The target is a bacterial integron gene cassette protein, or possibly one domain of it: MRNLYTKSLEADIRQACNAAGASEPERNRDGILETTLADGETTVVIVPDEALRLVFKQDGKVTGTAALTGHMASPVMIALLLENANI

The starting binder is a nanobody (VHH): QVQLAESGGGLVQPGGSLRLSCSASGGFSRLDILGWYRQAPGKQRELVASIRNDGSGITNYADSVKGRFTISRDNVEKRVYLEMNNLKPEDTAVYYCNALRFLIDYWGQGTQVTVSS

A model of the two together, with the target as the first chain:
Amino acid sequence: MRNLYTKSLEADIRQACNAAGASEPERNRDGILETTLADGETTVVIVPDEALRLVFKQDGKVTGTAALTGHMASPVMIALLLENANI
Amino acid sequence: QVQLAESGGGLVQPGGSLRLSCSASGGFSRLDILGWYRQAPGKQRELVASIRNDGSGITNYADSVKGRFTISRDNVEKRVYLEMNNLKPEDTAVYYCNALRFLIDYWGQGTQVTVSS
């Protein structure tokens, strides 16, 4: 199966989820990493594209979106996004 | 945990008026920009109006709605409004409340506005 994430990007995502108190990311059937925020209600789909795209969902519906381009897709910035979504 | 809920959509005759309302729970004062987008069938979602949620209150409008639509906010009731006057059939769309906080765009579920011919 094609891996959509570089080793470093996947490690950054996992580090950010841990730092933000989100669940350990798991791949869905399409190979896309998903995590659940500390609220237990928000699922975040983290899509690698030209930008790192985050899609926030509650009850299966999109409630928010974000995109990080270039060096902004760092573990610190990803964690800040996850933490700010959780307030 | 920011949640947006729209209301006020409906069916209206050309030349009529509607006022959309959006309530924001989970941190109204921390939202950076509030706005309205719309999406007509077969078209991309487009910005209709936005207002900065800081002391400036700077507004922006799509050219197609300038002079007809007015965005405003109420910090006490934690709501954002879109007053739509002189409505035209081309204004028919689903209208979405939007808020930007940090780098995250939050979205409501949408309210249908139909301007009947």

The site combines a strand edge around target T63, G64 and T65 with a largely hydrophobic patch formed by target F56 and the helical residues M77, L80, L81, N84 and A85. The target chain ends just beyond, at I87. In the starting design, binder D105 and W107 pair with the strand through backbone hydrogen bonds, while the CDR3 residues F102, L103 and I104 cover the patch. Binder R101 bonds to the backbone of target N84 and lies against I87. Numbering is sequential along each chain. All structures and outcomes here come from computation, and none has been measured experimentally.

The variant with D to L at position 105 and Y to H at position 106 shows much poorer predicted binding than the start. Binder D105 normally pairs with the backbone of target T65, while binder Y106 only grazes the strand and helix. With both CDR3 residues replaced, the model finds no reliable binding arrangement, and the loss cannot be assigned to either one. The start remains the working design.

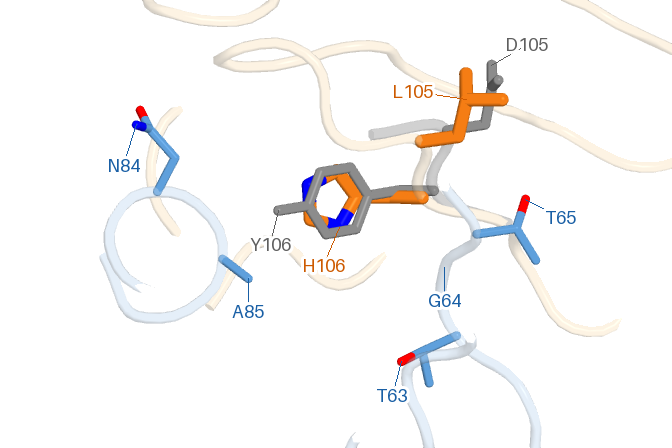
D to L at position 105 and Y to H at position 106 are overlaid on the earlier pose, with old side chains gray, new ones orange, and target T63, G64, T65, N84 and A85 blue. The close-ups each come from a single predicted structure, whose polar contacts are dashed; the text goes by what most predictions agree on, which may be fewer bonds.

A quick pass on L to F at position 31 suggests that it helps predicted binding. The leucine in CDR1 has no lasting contact with the target, whereas the larger ring just reaches target I87. Hydrogen bonds also appear from binder Q1 to target E41 and from binder Y106 to the backbone of target A85, so part of the benefit may be indirect. This variant becomes the working design.

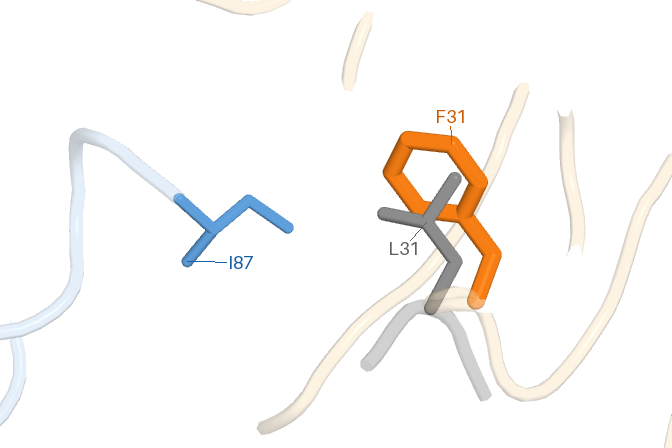
L to F at position 31 is shown with target I87.

The model says that D to N at position 32 with Y to F at position 106 strengthens the interface. Position 32 makes no stable contact in either form. Removing the hydroxyl at 106 gives up the bond to target A85 and leaves only light contact, but binder R101, F102 and I104 all gain interactions with target N84. CDR3 may settle better against the helix, though either replacement could be responsible. Both are carried forward.

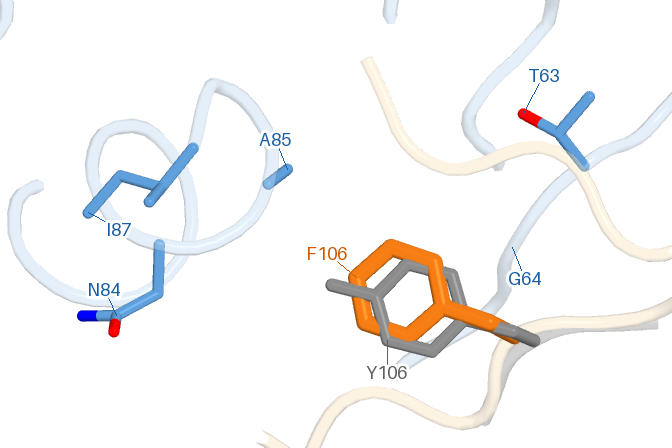
Y to F at position 106 is shown with target T63, G64, N84, A85 and I87.

The variant with R to I at position 30 and I to Q at position 104 shows far poorer modelled binding. In the working design, binder R30 bonds to the backbone of target I87, and binder I104 rests against target F56, L81, N84 and A85. The variant cannot be placed with confidence and is dropped. A polar amide plausibly suits that oily patch badly, but its effect is not separated from the loss of the arginine.

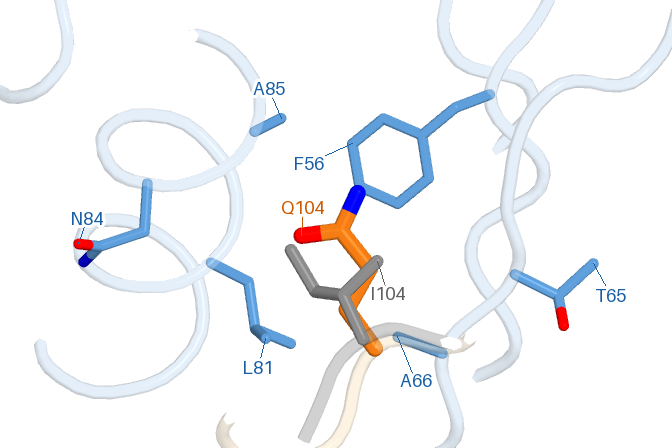
I to Q at position 104 is shown with target F56, L81, N84 and A85.

On a quick pass, I to F at position 104 seems to hurt predicted binding severely. The isoleucine's fit against target F56 and the helix gives way to an uncertain pose, and this time a single replacement is responsible. Phenylalanine is also hydrophobic, so the site probably selects for size and shape as well. The working design keeps I104.

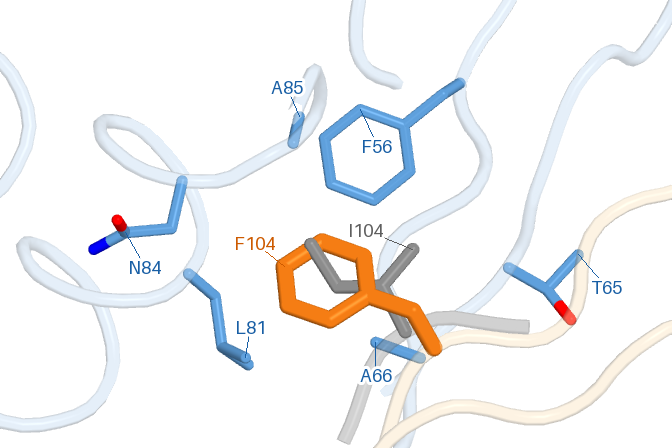
I to F at position 104 is shown with target F56, A66, L81 and A85.

The model says that F to W at position 102 with I to L at position 104 weakens the interface. Leucine reaches the same target residues as isoleucine. Tryptophan keeps target L80 and L81 but trades N84 for M77. The patch stays covered, so the cost may lie in the finer fit of the larger ring, the shifted branch point or both. Neither is kept.

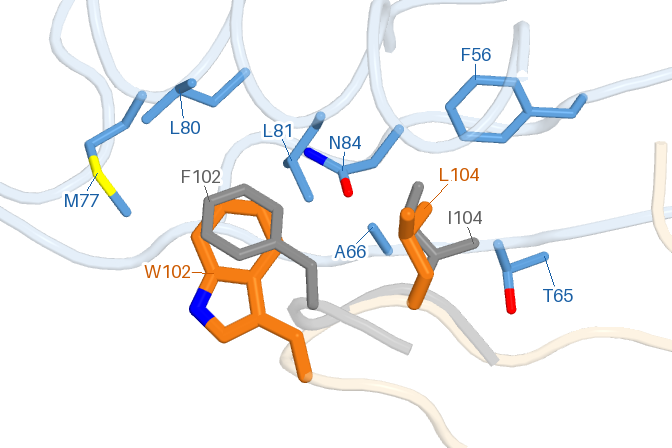
F to W at position 102 and I to L at position 104 are shown with target F56, M77, L80, L81 and N84.

The variant with S to R at position 29 and I to T at position 33 shows better predicted binding. Neither CDR1 position holds a contact with the target, before or after. Elsewhere, binder Q1 gains hydrogen bonds to target T63 and the A85 backbone, and binder V2 pairs with the backbone of target I87, while binder R30 loses its bond there. The replacements may act indirectly, by letting the nanobody's N terminus approach. Both join the working design.

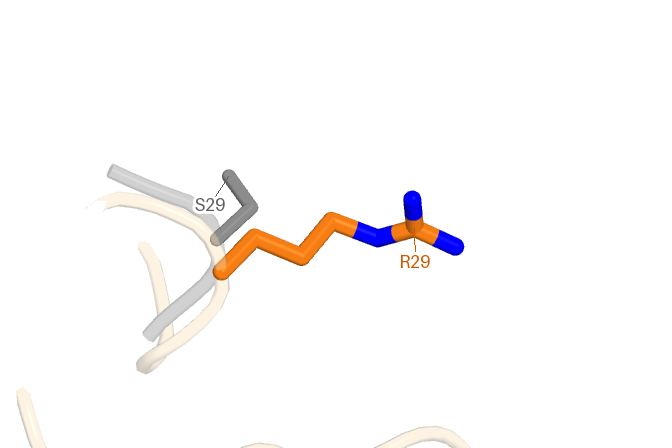
S to R at position 29 is shown, with no target residue near enough to draw.

A quick pass on R to K at position 101 points to weaker predicted binding. Lysine still lies against target I87 but lacks the arginine's hydrogen bond to target N84. The bonds from binder Q1 to target A85 and from binder V2 to target I87 also go. Since the charge is preserved, the reach and bonding geometry of the guanidinium group are probably what count. R101 stays.

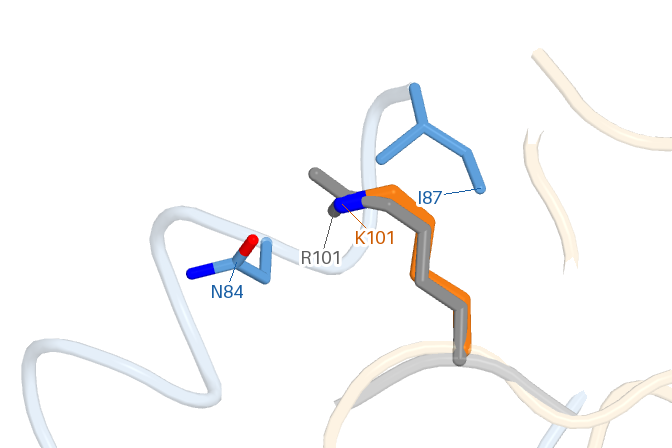
R to K at position 101 is shown with target N84 and I87.

According to the model, R to H at position 101 with I to W at position 104 greatly weakens the interface. No dependable pose remains, and the variant is set aside. Histidine may be too short to reach target N84 and I87 as arginine does. Tryptophan may be too bulky for the space beside target F56 and L81, which would agree with the result for phenylalanine there.

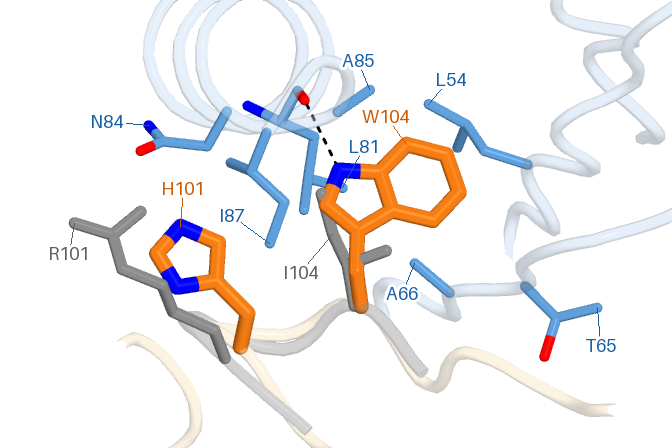
R to H at position 101 and I to W at position 104 are shown with target L54, L81, N84, A85 and I87.

The variant with R to S at position 101 and D to L at position 105 shows much poorer computed binding. It removes the long side chain that meets target N84 and I87, and it alters the residue paired with target T65. As with the earlier variant carrying leucine at 105, the model cannot settle on a complex, although neither case tests that leucine alone. The working design is unchanged.

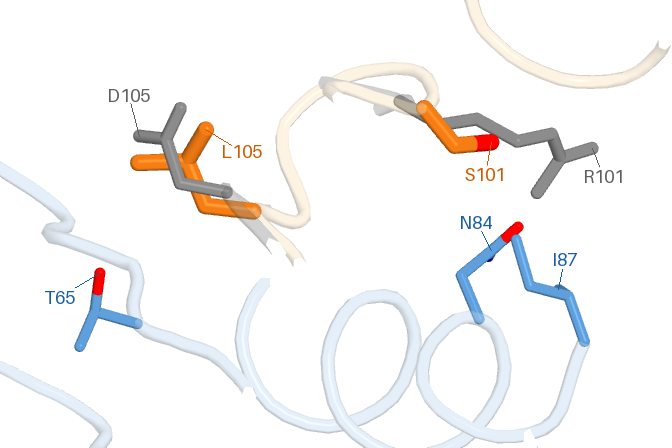
R to S at position 101 and D to L at position 105 are overlaid on the earlier pose, with target T65, N84 and I87.

On a quick pass, D to G at position 105 seems to hurt predicted binding badly. The pose becomes unreliable, which the contacts alone do not explain: the aspartate bonds to target T65 through its backbone, as glycine could in principle. Its side chain may help hold CDR3 in shape for strand pairing, a role that neither flexible glycine nor nonpolar leucine would fill. D105 is retained.

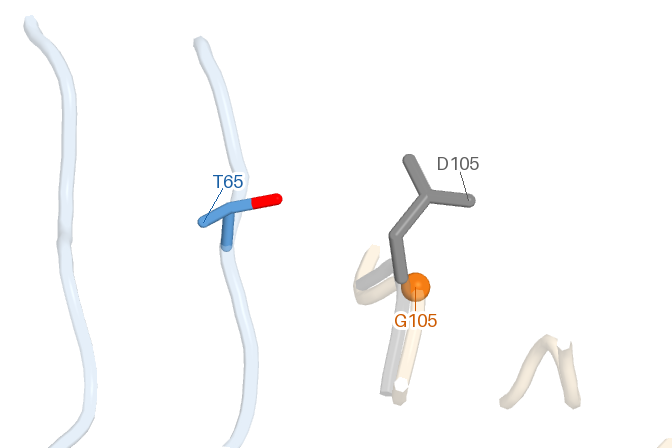
D to G at position 105 is shown with target T65.

The model says that I to Q at position 104 with D to T at position 105 sharply weakens the interface. These neighbours link the packing around target F56 and L81 to the pairing at target T65, and without them no convincing complex emerges. Threonine generally favors strands, but that is not enough alongside a polar residue at 104. Both replacements are discarded.

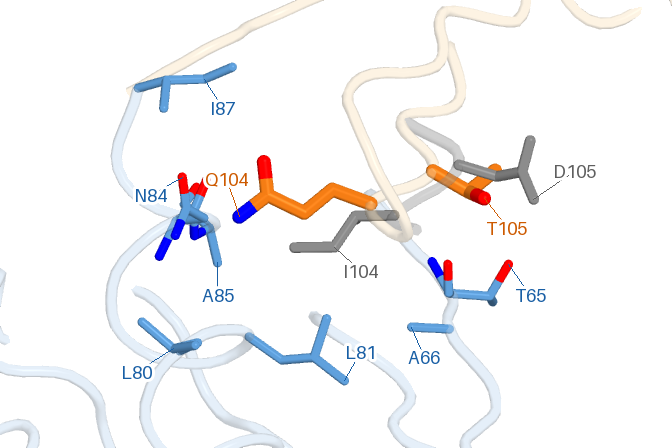
I to Q at position 104 and D to T at position 105 are overlaid on the earlier pose, with target T65, A66, L81, N84 and A85.

The variant with F to Y at position 102 and L to I at position 103 shows far poorer predicted binding. Binder I103 keeps target L81 and adds L68, but the tyrosine loses the phenylalanine's hold on target L80, L81 and N84. The binder's N terminus also gives up its bonds to target T63, A85 and I87, gaining a bond to E41. A hydroxyl may be costly to bury against the leucines, although it is not tested alone. Neither replacement is adopted.

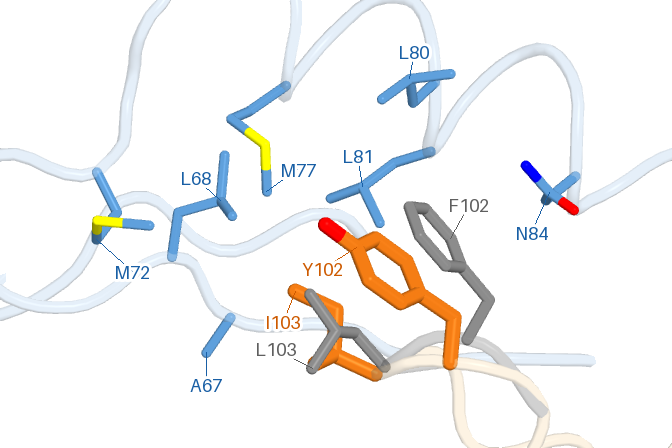
F to Y at position 102 and L to I at position 103 are shown with target L68, M77, L80, L81 and N84.

A quick pass on F to D at position 31 suggests that it hurts modelled binding. In the working design the ring now rests on target I87, and the small, charged aspartate loses that contact. Binder L4 and R29 take up contact with target I87, while binder Q1 and V2 lose their hydrogen bonds. Together with the earlier gain over leucine, this suggests that a large nonpolar ring suits the position. F31 stays.

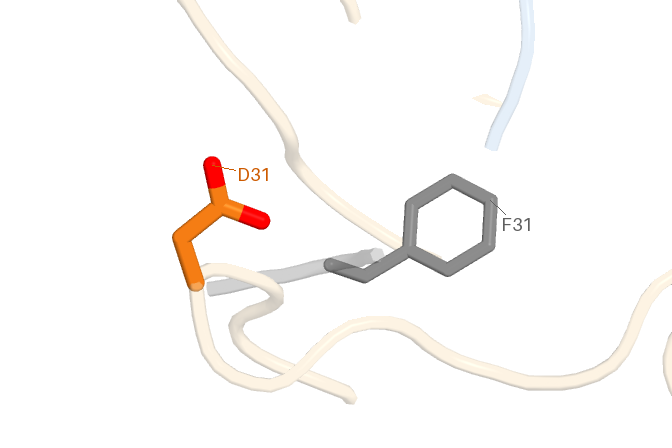
F to D at position 31 is shown with the old binder overlaid on the new pose and no target residue near enough to draw.

In the model, R to I at position 101 with F to Y at position 102 weakens the interface greatly. The original pair spans target L80, L81, N84 and I87, whereas neither new side chain keeps a stable contact. Binder Q1 loses its bonds to target T63 and A85, and binder V2 no longer lies against target I87. The N-terminal contacts may depend on a well-seated CDR3. The variant is not taken forward.

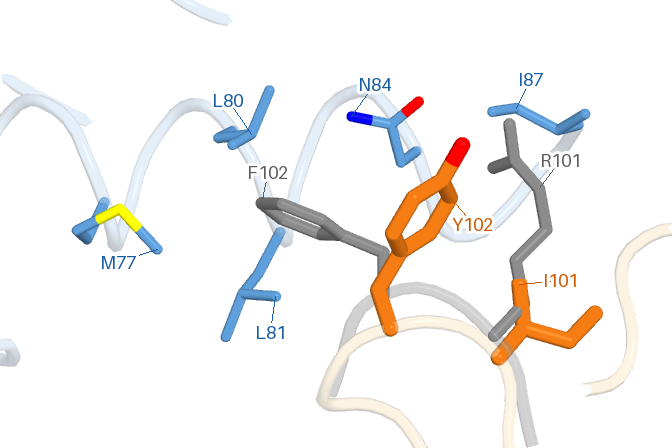
R to I at position 101 and F to Y at position 102 are shown with target M77, L80, L81, N84 and I87.

The variant with F to T at position 102 and F to Y at position 106 shows much poorer predicted binding. Threonine loses contact with target L80, L81 and N84, probably because it offers too little nonpolar surface. Tyrosine regains the bond to the target A85 backbone in place of the phenylalanine's packing against A85 and I87, while binder Q1 and V2 lose their bonds. The restored hydrogen bond does not offset these losses, and both phenylalanines remain.

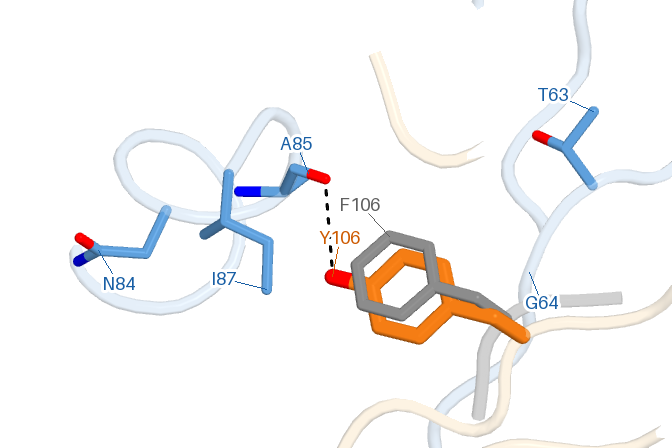
F to Y at position 106 is shown with target T63, G64, N84, A85 and I87.

On a quick pass, F to I at position 102 with I to W at position 104 seems very damaging to predicted binding. The ring facing target L80 and L81 becomes a smaller branched group, and the branched group facing target F56 becomes a large ring. The pair is still hydrophobic, yet no trustworthy pose results, suggesting that it matters where the bulk sits. The working design stands.

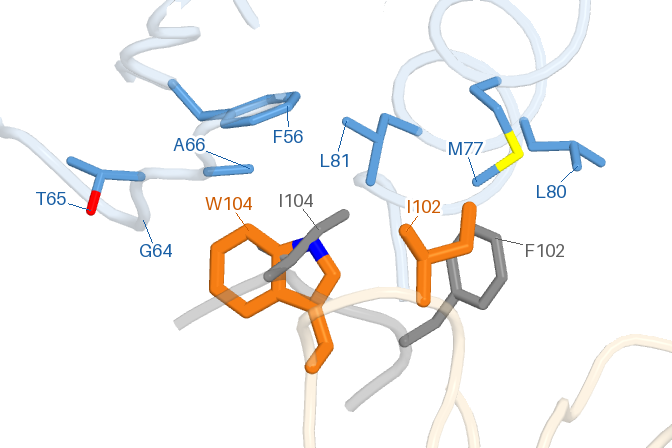
F to I at position 102 and I to W at position 104 are shown with target F56, A66, M77, L80 and L81.

The model says that R to K at position 101 with F to M at position 106 severely weakens the interface. Lysine keeps target I87 and here bonds to the N84 backbone. Methionine only brushes target T63 and G64, giving up the ring's contact with A85 and I87. The bonds from binder Q1 to target T63 and from binder V2 to target I87 also disappear. The drop exceeds that for lysine alone, which suggests that the ring at 106 contributes. Neither replacement is kept.

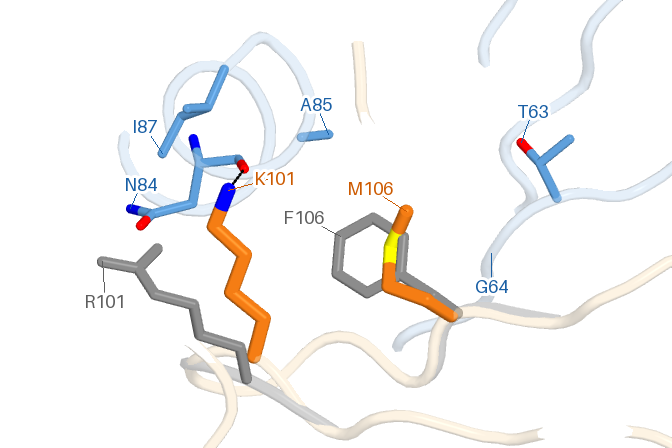
R to K at position 101 and F to M at position 106 are shown with target T63, G64, N84, A85 and I87.

The best design overall carries S to R at position 29, L to F at position 31, D to N at position 32, I to T at position 33 and Y to F at position 106. Its interface is modelled with confidence, and its predicted binding is far better than that of the start. Its sequence is: QVQLAESGGGLVQPGGSLRLSCSASGGFRRFNTLGWYRQAPGKQRELVASIRNDGSGITNYADSVKGRFTISRDNVEKRVYLEMNNLKPEDTAVYYCNALRFLIDFWGQGTQVTVSS

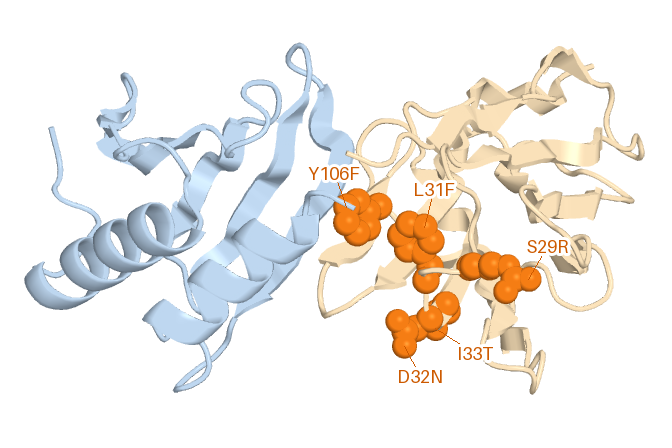
The whole final complex is shown with the target pale blue, the binder pale orange and the side chains that differ from the start as orange spheres.

The predictions favor a binder that pairs with the target strand at T63 and T65, covers the patch around F56 and L81, and gathers around the terminal I87. Binder positions 101 to 107 carry most of this. The preferred residues are arginine at 101 for target N84 and I87, phenylalanine at 102 against the helix, and a compact aliphatic side chain at 104, best as isoleucine. Aspartate is favored at 105 even though its contact is through the backbone, and phenylalanine at 106 lies against target A85 and I87. Binder L103 and W107 complete the surface, but neither is tested alone.

The predictions argue against aromatic or polar residues at 104, shorter side chains at 101, and giving up F102 or D105, though much of that evidence comes from paired replacements. Every predicted gain includes a change in CDR1, where the model favors phenylalanine at 31 and a loop that leaves binder Q1 and V2 able to reach the target.